The target is the alkyl hydroperoxide reductase/thiol specific antioxidant/Mal allergen protein from Sphaerobacter.

Target sequence: MTTTDTKRHAIPGRGDQIDYFTATGSDGETIRTRDYYMRRNLALVFSHGPDCAACRDLLRGLARQYAAARAEDGQVIAVVAGEPAAAEALRHDLDLPFPVVADADLAVHARFGLVEDGAPLAAIFVTDRYGTIYDASVADATHQMMAPEEVPGWLEFVACEC

Starting minibinder: MITIRRADLLDPERLAARNPSWTARRAEDRPGVAFLEDEAGNDVPLKLDRTPEGNYLSVLIRRAGSSELRILTVPLAPGEEVRIDV

Folding the sequences together gives this model.
Amino acid sequence: MTTTDTKRHAIPGRGDQIDYFTATGSDGETIRTRDYYMRRNLALVFSHGPDCAACRDLLRGLARQYAAARAEDGQVIAVVAGEPAAAEALRHDLDLPFPVVADADLAVHARFGLVEDGAPLAAIFVTDRYGTIYDASVADATHQMMAPEEVPGWLEFVACEC
Amino acid sequence: MITIRRADLLDPERLAARNPSWTARRAEDRPGVAFLEDEAGNDVPLKLDRTPEGNYLSVLIRRAGSSELRILTVPLAPGEEVRIDV
Repeated sequence: MTTTDTKRHAIPGRGDQIDYFTATGSDGETIRTRDYYMRRNLALVFSHGPDCAACRDLLRGLARQYAAARAEDGQVIAVVAGEPAAAEALRHDLDLPFPVVADADLAVHARFGLVEDGAPLAAIFVTDRYGTIYDASVADATHQMMAPEEVPGWLEFVACEC
Repeated sequence: MITIRRADLLDPERLAARNPSWTARRAEDRPGVAFLEDEAGNDVPLKLDRTPEGNYLSVLIRRAGSSELRILTVPLAPGEEVRIDV
């Protein structure tokens, strides 16, 4: 068995471009983030597992803000560290109006540098329609991070490159 | 307080020189998008909007102790210097 140097993905920050990905949604549909390139500003939300109370509160807040986000030509996509069935149950329980990726193997989290010691980190990235990150907010140990109420203002700010 | 000229948004060295108490950087592939960061790590995103009506500087302002964001947009003519209290 060969120990291969595993590439560590750095968490991208302000000014970087996101790593576009294709993944299976919790409902079984394919989600392609590249479909939003040049079309929508994005709030990409990475969560802990579906039972994390703080993440559930965050997603609930984003659901409340979704109409405002869409009014700014934005889209919200959530990446939940959980099995498809649990992620879909979460989507239904919270009545989430946006796509949810089930990231059971943490492959998508890992591409964004959001795996630490085998555990997922929670984060929000706000991008313009070209995938340029204007803010990257990673939860600390107390789950402090960007509030969902800030997301529409960020999406308004990044707009206007028509 | 930050001070911005139109050319600063295309050249982080100029932006940094004009705002020496702040660290400046620009977006990798987006001319006219830049960020000023203070010693506390607070970030002030800046962008140049080019519209049919003219060129504008847009600044995102976050106040300490508030989750409220404000967007300040001001005209930015060539050669014009704008001072913004952030």

Every structure and effect described here is computed rather than measured.

The first design makes two substitutions in the binder's fifth strand, V59Y and L60F. V59 only grazes target F157, while L60 rests against W154 and F157. In the presence of the pair, predicted binding appears diminished. No reliable pose emerges, so crowding by the larger rings is only a conjecture. The starting design remains the incumbent.

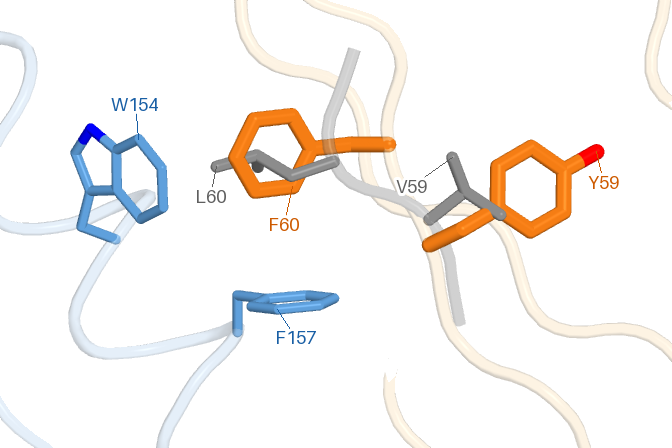
L60F and V59Y near target W154 and F157, with old side chains gray, new ones orange and target residues blue. Here and below, any dashes link polar atoms that lie close in one sampled model; a bond that most other predictions lack is treated as absent in the text.

D29P and S67T alter two binder loops. D29 has no lasting contact with the target, and S67 lies against target E150. This variant's predicted grip is tighter than before, and it becomes the incumbent. P29 makes no consistent contact either, T67 still meets E150, and binder R62 now leans on target W154. Proline may stiffen its loop, but neither substitution can be credited alone.

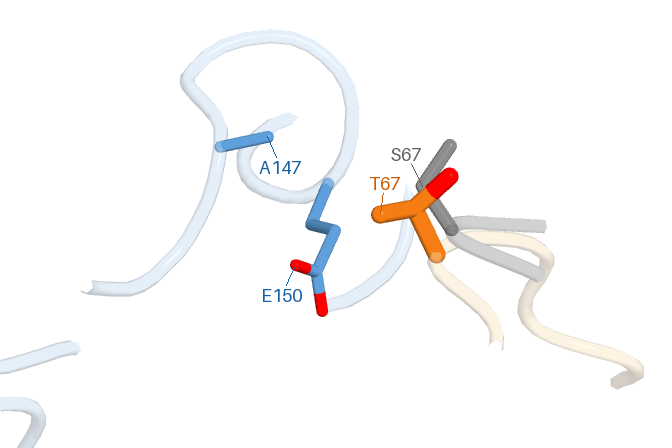
S67T beside target A147 and E150.

A27L, in the second strand, replaces an alanine that touches only target G15. With leucine, the modelled hold tightens, and the substitution is kept. L27 reaches target R14, G15, T132 and Y134, although binder V33 and F35 lose contact with Y134. The longer nonpolar side chain probably covers surface that a methyl group leaves exposed.

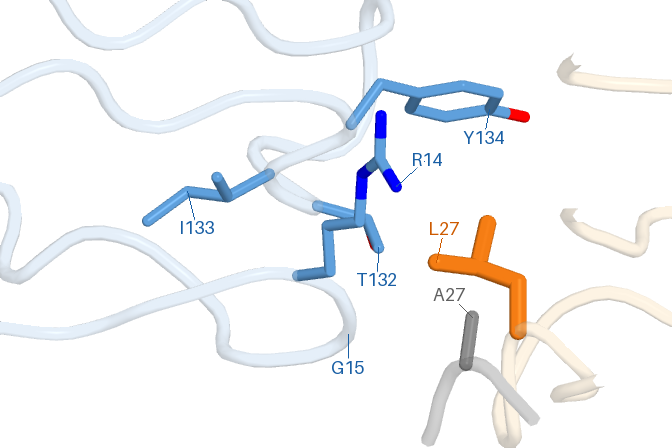
A27L among target R14, G15, T132, I133 and Y134.

Next come P29N and L69N. In the incumbent, P29 sits against target G15, and L69, in the sixth strand, against E150 and G153. After these substitutions, the predicted affinity is about the same, and the incumbent stands. N29 merely brushes the target, while N69 stays against E150 and hydrogen-bonds to its backbone. That bond may offset the lost packing.

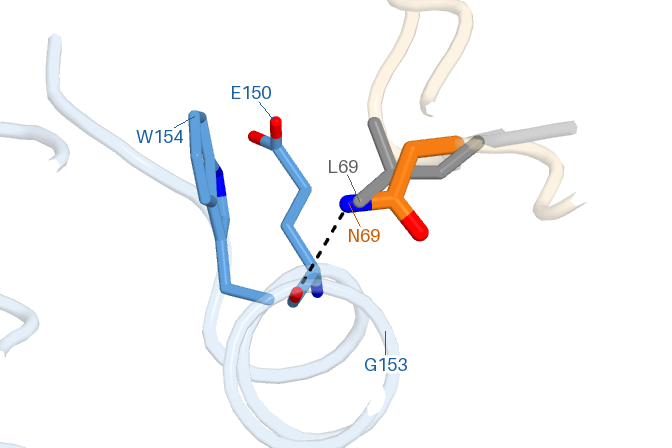
L69N with target E150, G153 and W154.

S58V and I71E change residues facing a target helix: S58 contacts F157, and I71 contacts G153 and E156. In their presence, predicted binding appears greatly diminished, and both are discarded. The variant has no dependable pose. A glutamate near target E156 could be repelled, though valine's part is unknown.

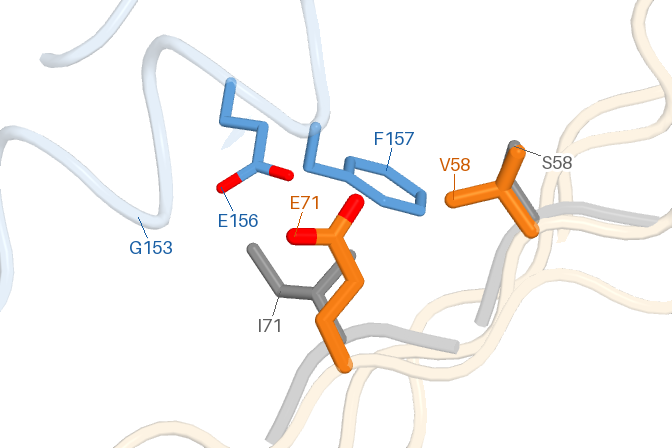
I71E and S58V laid onto the earlier design's pose, near target G153, E156 and F157.

R25E reverses the charge of a second-strand residue with no stable target contact, and I71V trims the side chain lying on G153 and E156. The variant's computed grip is tighter than before, making it the new incumbent. E25 forms a salt bridge with target R14, V71 rests on E156 and F157, and binder L60 gains contact with G153. Both charge pairing and a closer fit are plausible contributors.

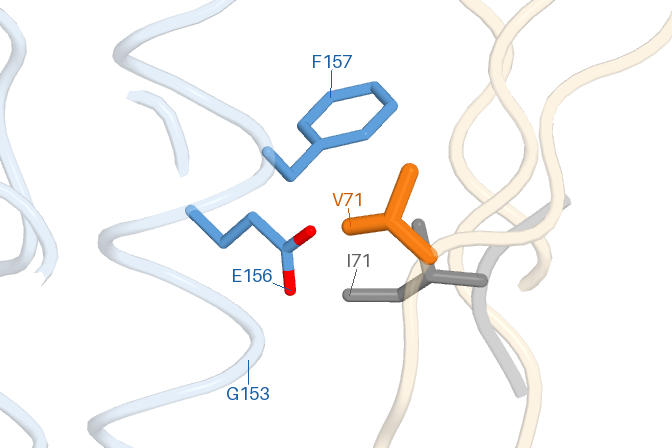
I71V against target G153, E156 and F157.

L27E and L69V replace two leucines, the first touching target R14, G15 and Y134, the second E150 and W154. With both, the predicted hold loosens sharply, so the incumbent stays. E27 finds no steady partner, despite the nearby arginine, and V69 trades W154 for G153. Since position 69 accepted asparagine earlier, the lost packing at 27 is the likelier cause.

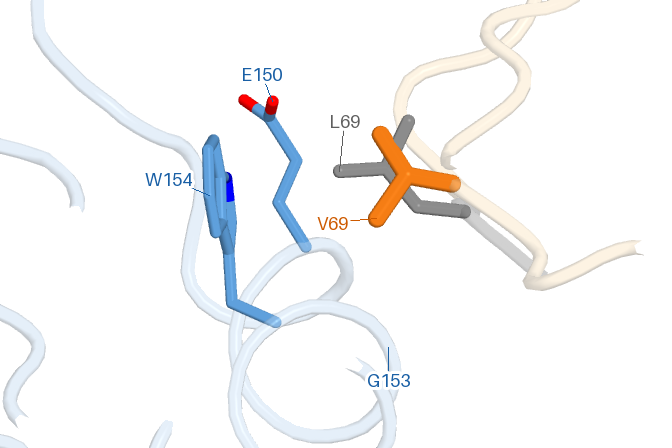
L69V beside target E150, G153 and W154.

L60R and T67R introduce two positive charges. L60 covers target G153, W154 and F157, whereas T67 scarcely reaches E149 and E150. After the change, the expected affinity is much lower, and the design is set aside. The binder shifts: R60 retains only F157, while R67 meets target Q144 and hydrogen-bonds to the backbone of M145. A long, charged side chain probably fits poorly on the nonpolar patch that leucine occupies.

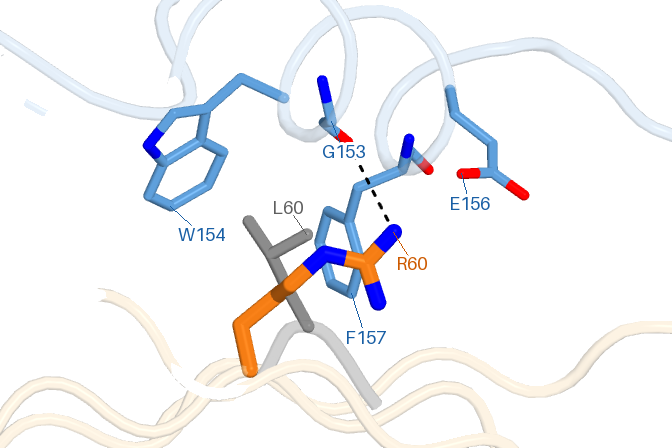
L60R with target G153, W154, E156 and F157.

K47A is combined with L60F. K47, in the fourth strand, lies along target F157 and C160 and hydrogen-bonds to both backbones, while L60 sits on G153, W154 and F157. In the presence of these substitutions, modelled binding appears severely diminished, and neither is kept. No credible pose is found. Alanine cannot supply lysine's side-chain hydrogen bonds, and phenylalanine may be too bulky, but their effects cannot be separated.

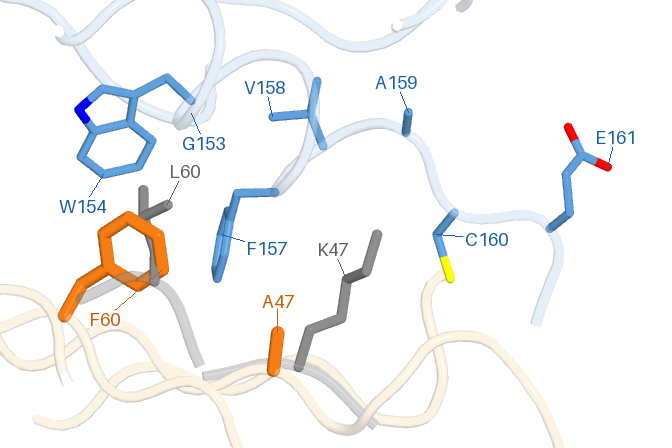
K47A and L60F near target G153, W154 and F157 through E161.

F35T removes a third-strand ring that rests on target R14, and T67I changes the loop residue skimming E149 and E150. This variant's predicted grip is far looser than before, leaving the incumbent in place. T35 hydrogen-bonds to R14 and I67 contacts E149, but the salt bridges from binder R30 to target D128 and from binder D43 to R14 disappear. The ring may help hold R14 in position, although T67I could share responsibility.

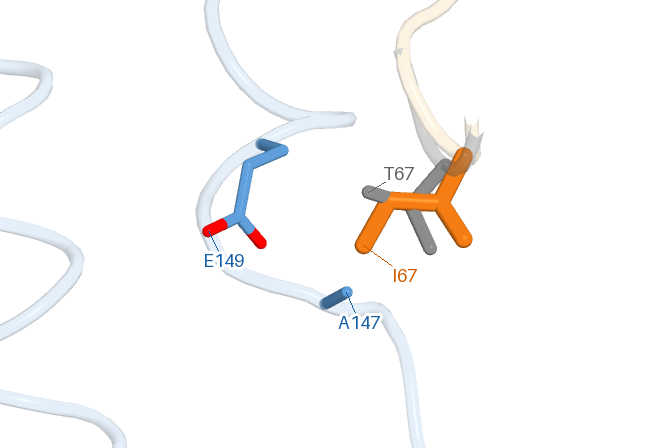
T67I beside target A147 and E149.

R30L replaces a loop arginine that forms a salt bridge with target D128 and lies against Y130. With this single substitution, the computed hold loosens greatly, and arginine is retained. L30 settles on G15 and Y134 instead, while binder L27 loses R14 and Y134, and binder V33 loses Y134. Leucine apparently both forfeits the charge pair and intrudes on its neighbours' packing.

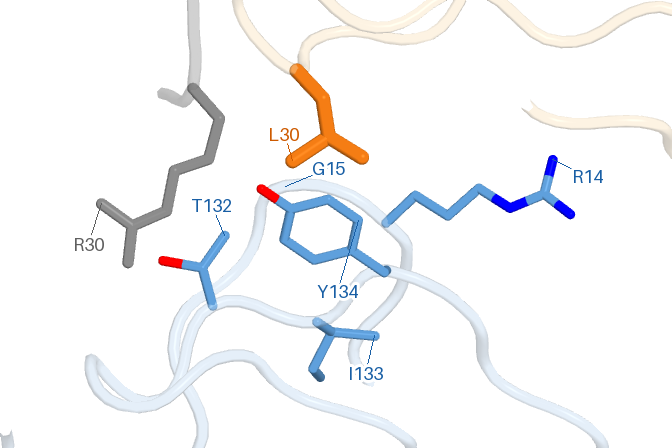
R30L, with the old binder laid onto the new pose, near target R14, G15, T132, I133 and Y134.

D43E lengthens a fourth-strand residue that pairs with target R14 and sits close to the like charge of D135. After the substitution, the predicted affinity is essentially the same, and the incumbent keeps D43. E43 preserves both the salt bridge and the proximity to D135, which suggests that either length of acid serves here.

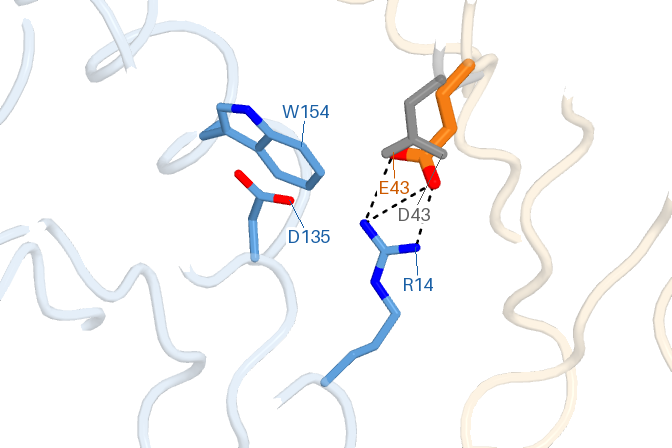
D43E with target R14, D135 and W154.

V71Y puts an aromatic ring where valine meets target E156 and F157. In the presence of tyrosine, predicted binding appears much diminished, so valine stays. Y71 touches the same two residues, and the contacts do not explain the decline. The site may simply suit a compact side chain.

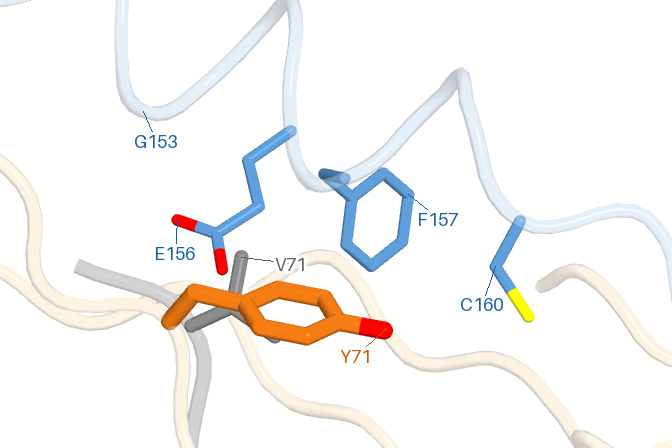
V71Y near target G153, E156, F157 and C160.

L27S and K47S place serines on both sides of the interface, where L27 contacts target R14, G15 and Y134, and K47 bonds to the backbone of F157 and C160. The variant's modelled grip is far looser than before, and it is not adopted. No trustworthy pose results. Serine is presumably too short to reproduce either residue's contacts.

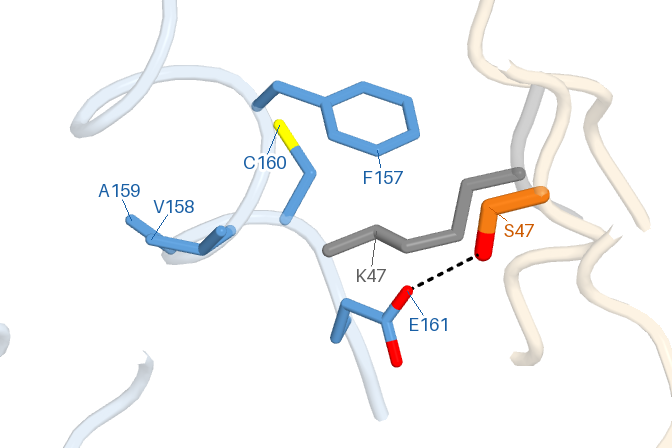
K47S beside target F157 through E161.

P45Y and L60Y change two residues, in the fourth and fifth strands, that both lie on target W154 and F157, with L60 also touching G153. With the tyrosines, the predicted hold loosens markedly, and the incumbent is unchanged. The binder has no well-defined placement. Two more rings may overcrowd an already aromatic surface.

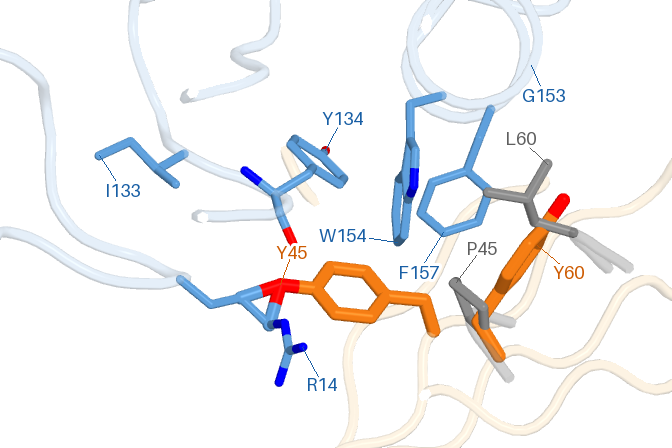
P45Y and L60Y with target R14, I133, Y134, G153, W154 and F157.

The best design carries R25E, A27L, D29P, S67T and I71V, and is predicted to bind far better than the start, with a confidently modelled interface.

Its sequence: MITIRRADLLDPERLAARNPSWTAERLEPRPGVAFLEDEAGNDVPLKLDRTPEGNYLSVLIRRAGSTELRVLTVPLAPGEEVRIDV

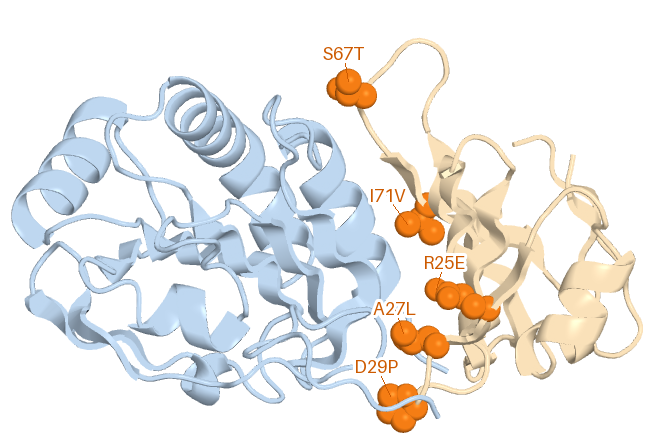
The whole final complex, with the target pale blue, the binder pale orange and side chains that differ from the start as orange spheres.

The predictions favor a binder that engages two regions of this target. Around target R14, G15 and Y134, they favor nonpolar packing from binder L27, V33 and F35, flanked by complementary charges: acids at binder positions 25 and 43 for R14, and arginine at 30 for target D128. Single substitutions give the clearest support to L27 and R30.

Along the target helix bearing W154 and F157, they favor small or medium nonpolar side chains, as in binder P45, L60 and V71. Binder K47 bonds to the target backbone at F157 and C160, and binder R62 pairs with target E150. Position 69 appears able to take asparagine as well as leucine.

The predictions disfavor tyrosine at 71 and leucine at 30. They also caution against rings at 45 or 60, arginine at 60, an acid at 71, polar residues at 27, and shortening F35 or K47, although these warnings rest on paired substitutions.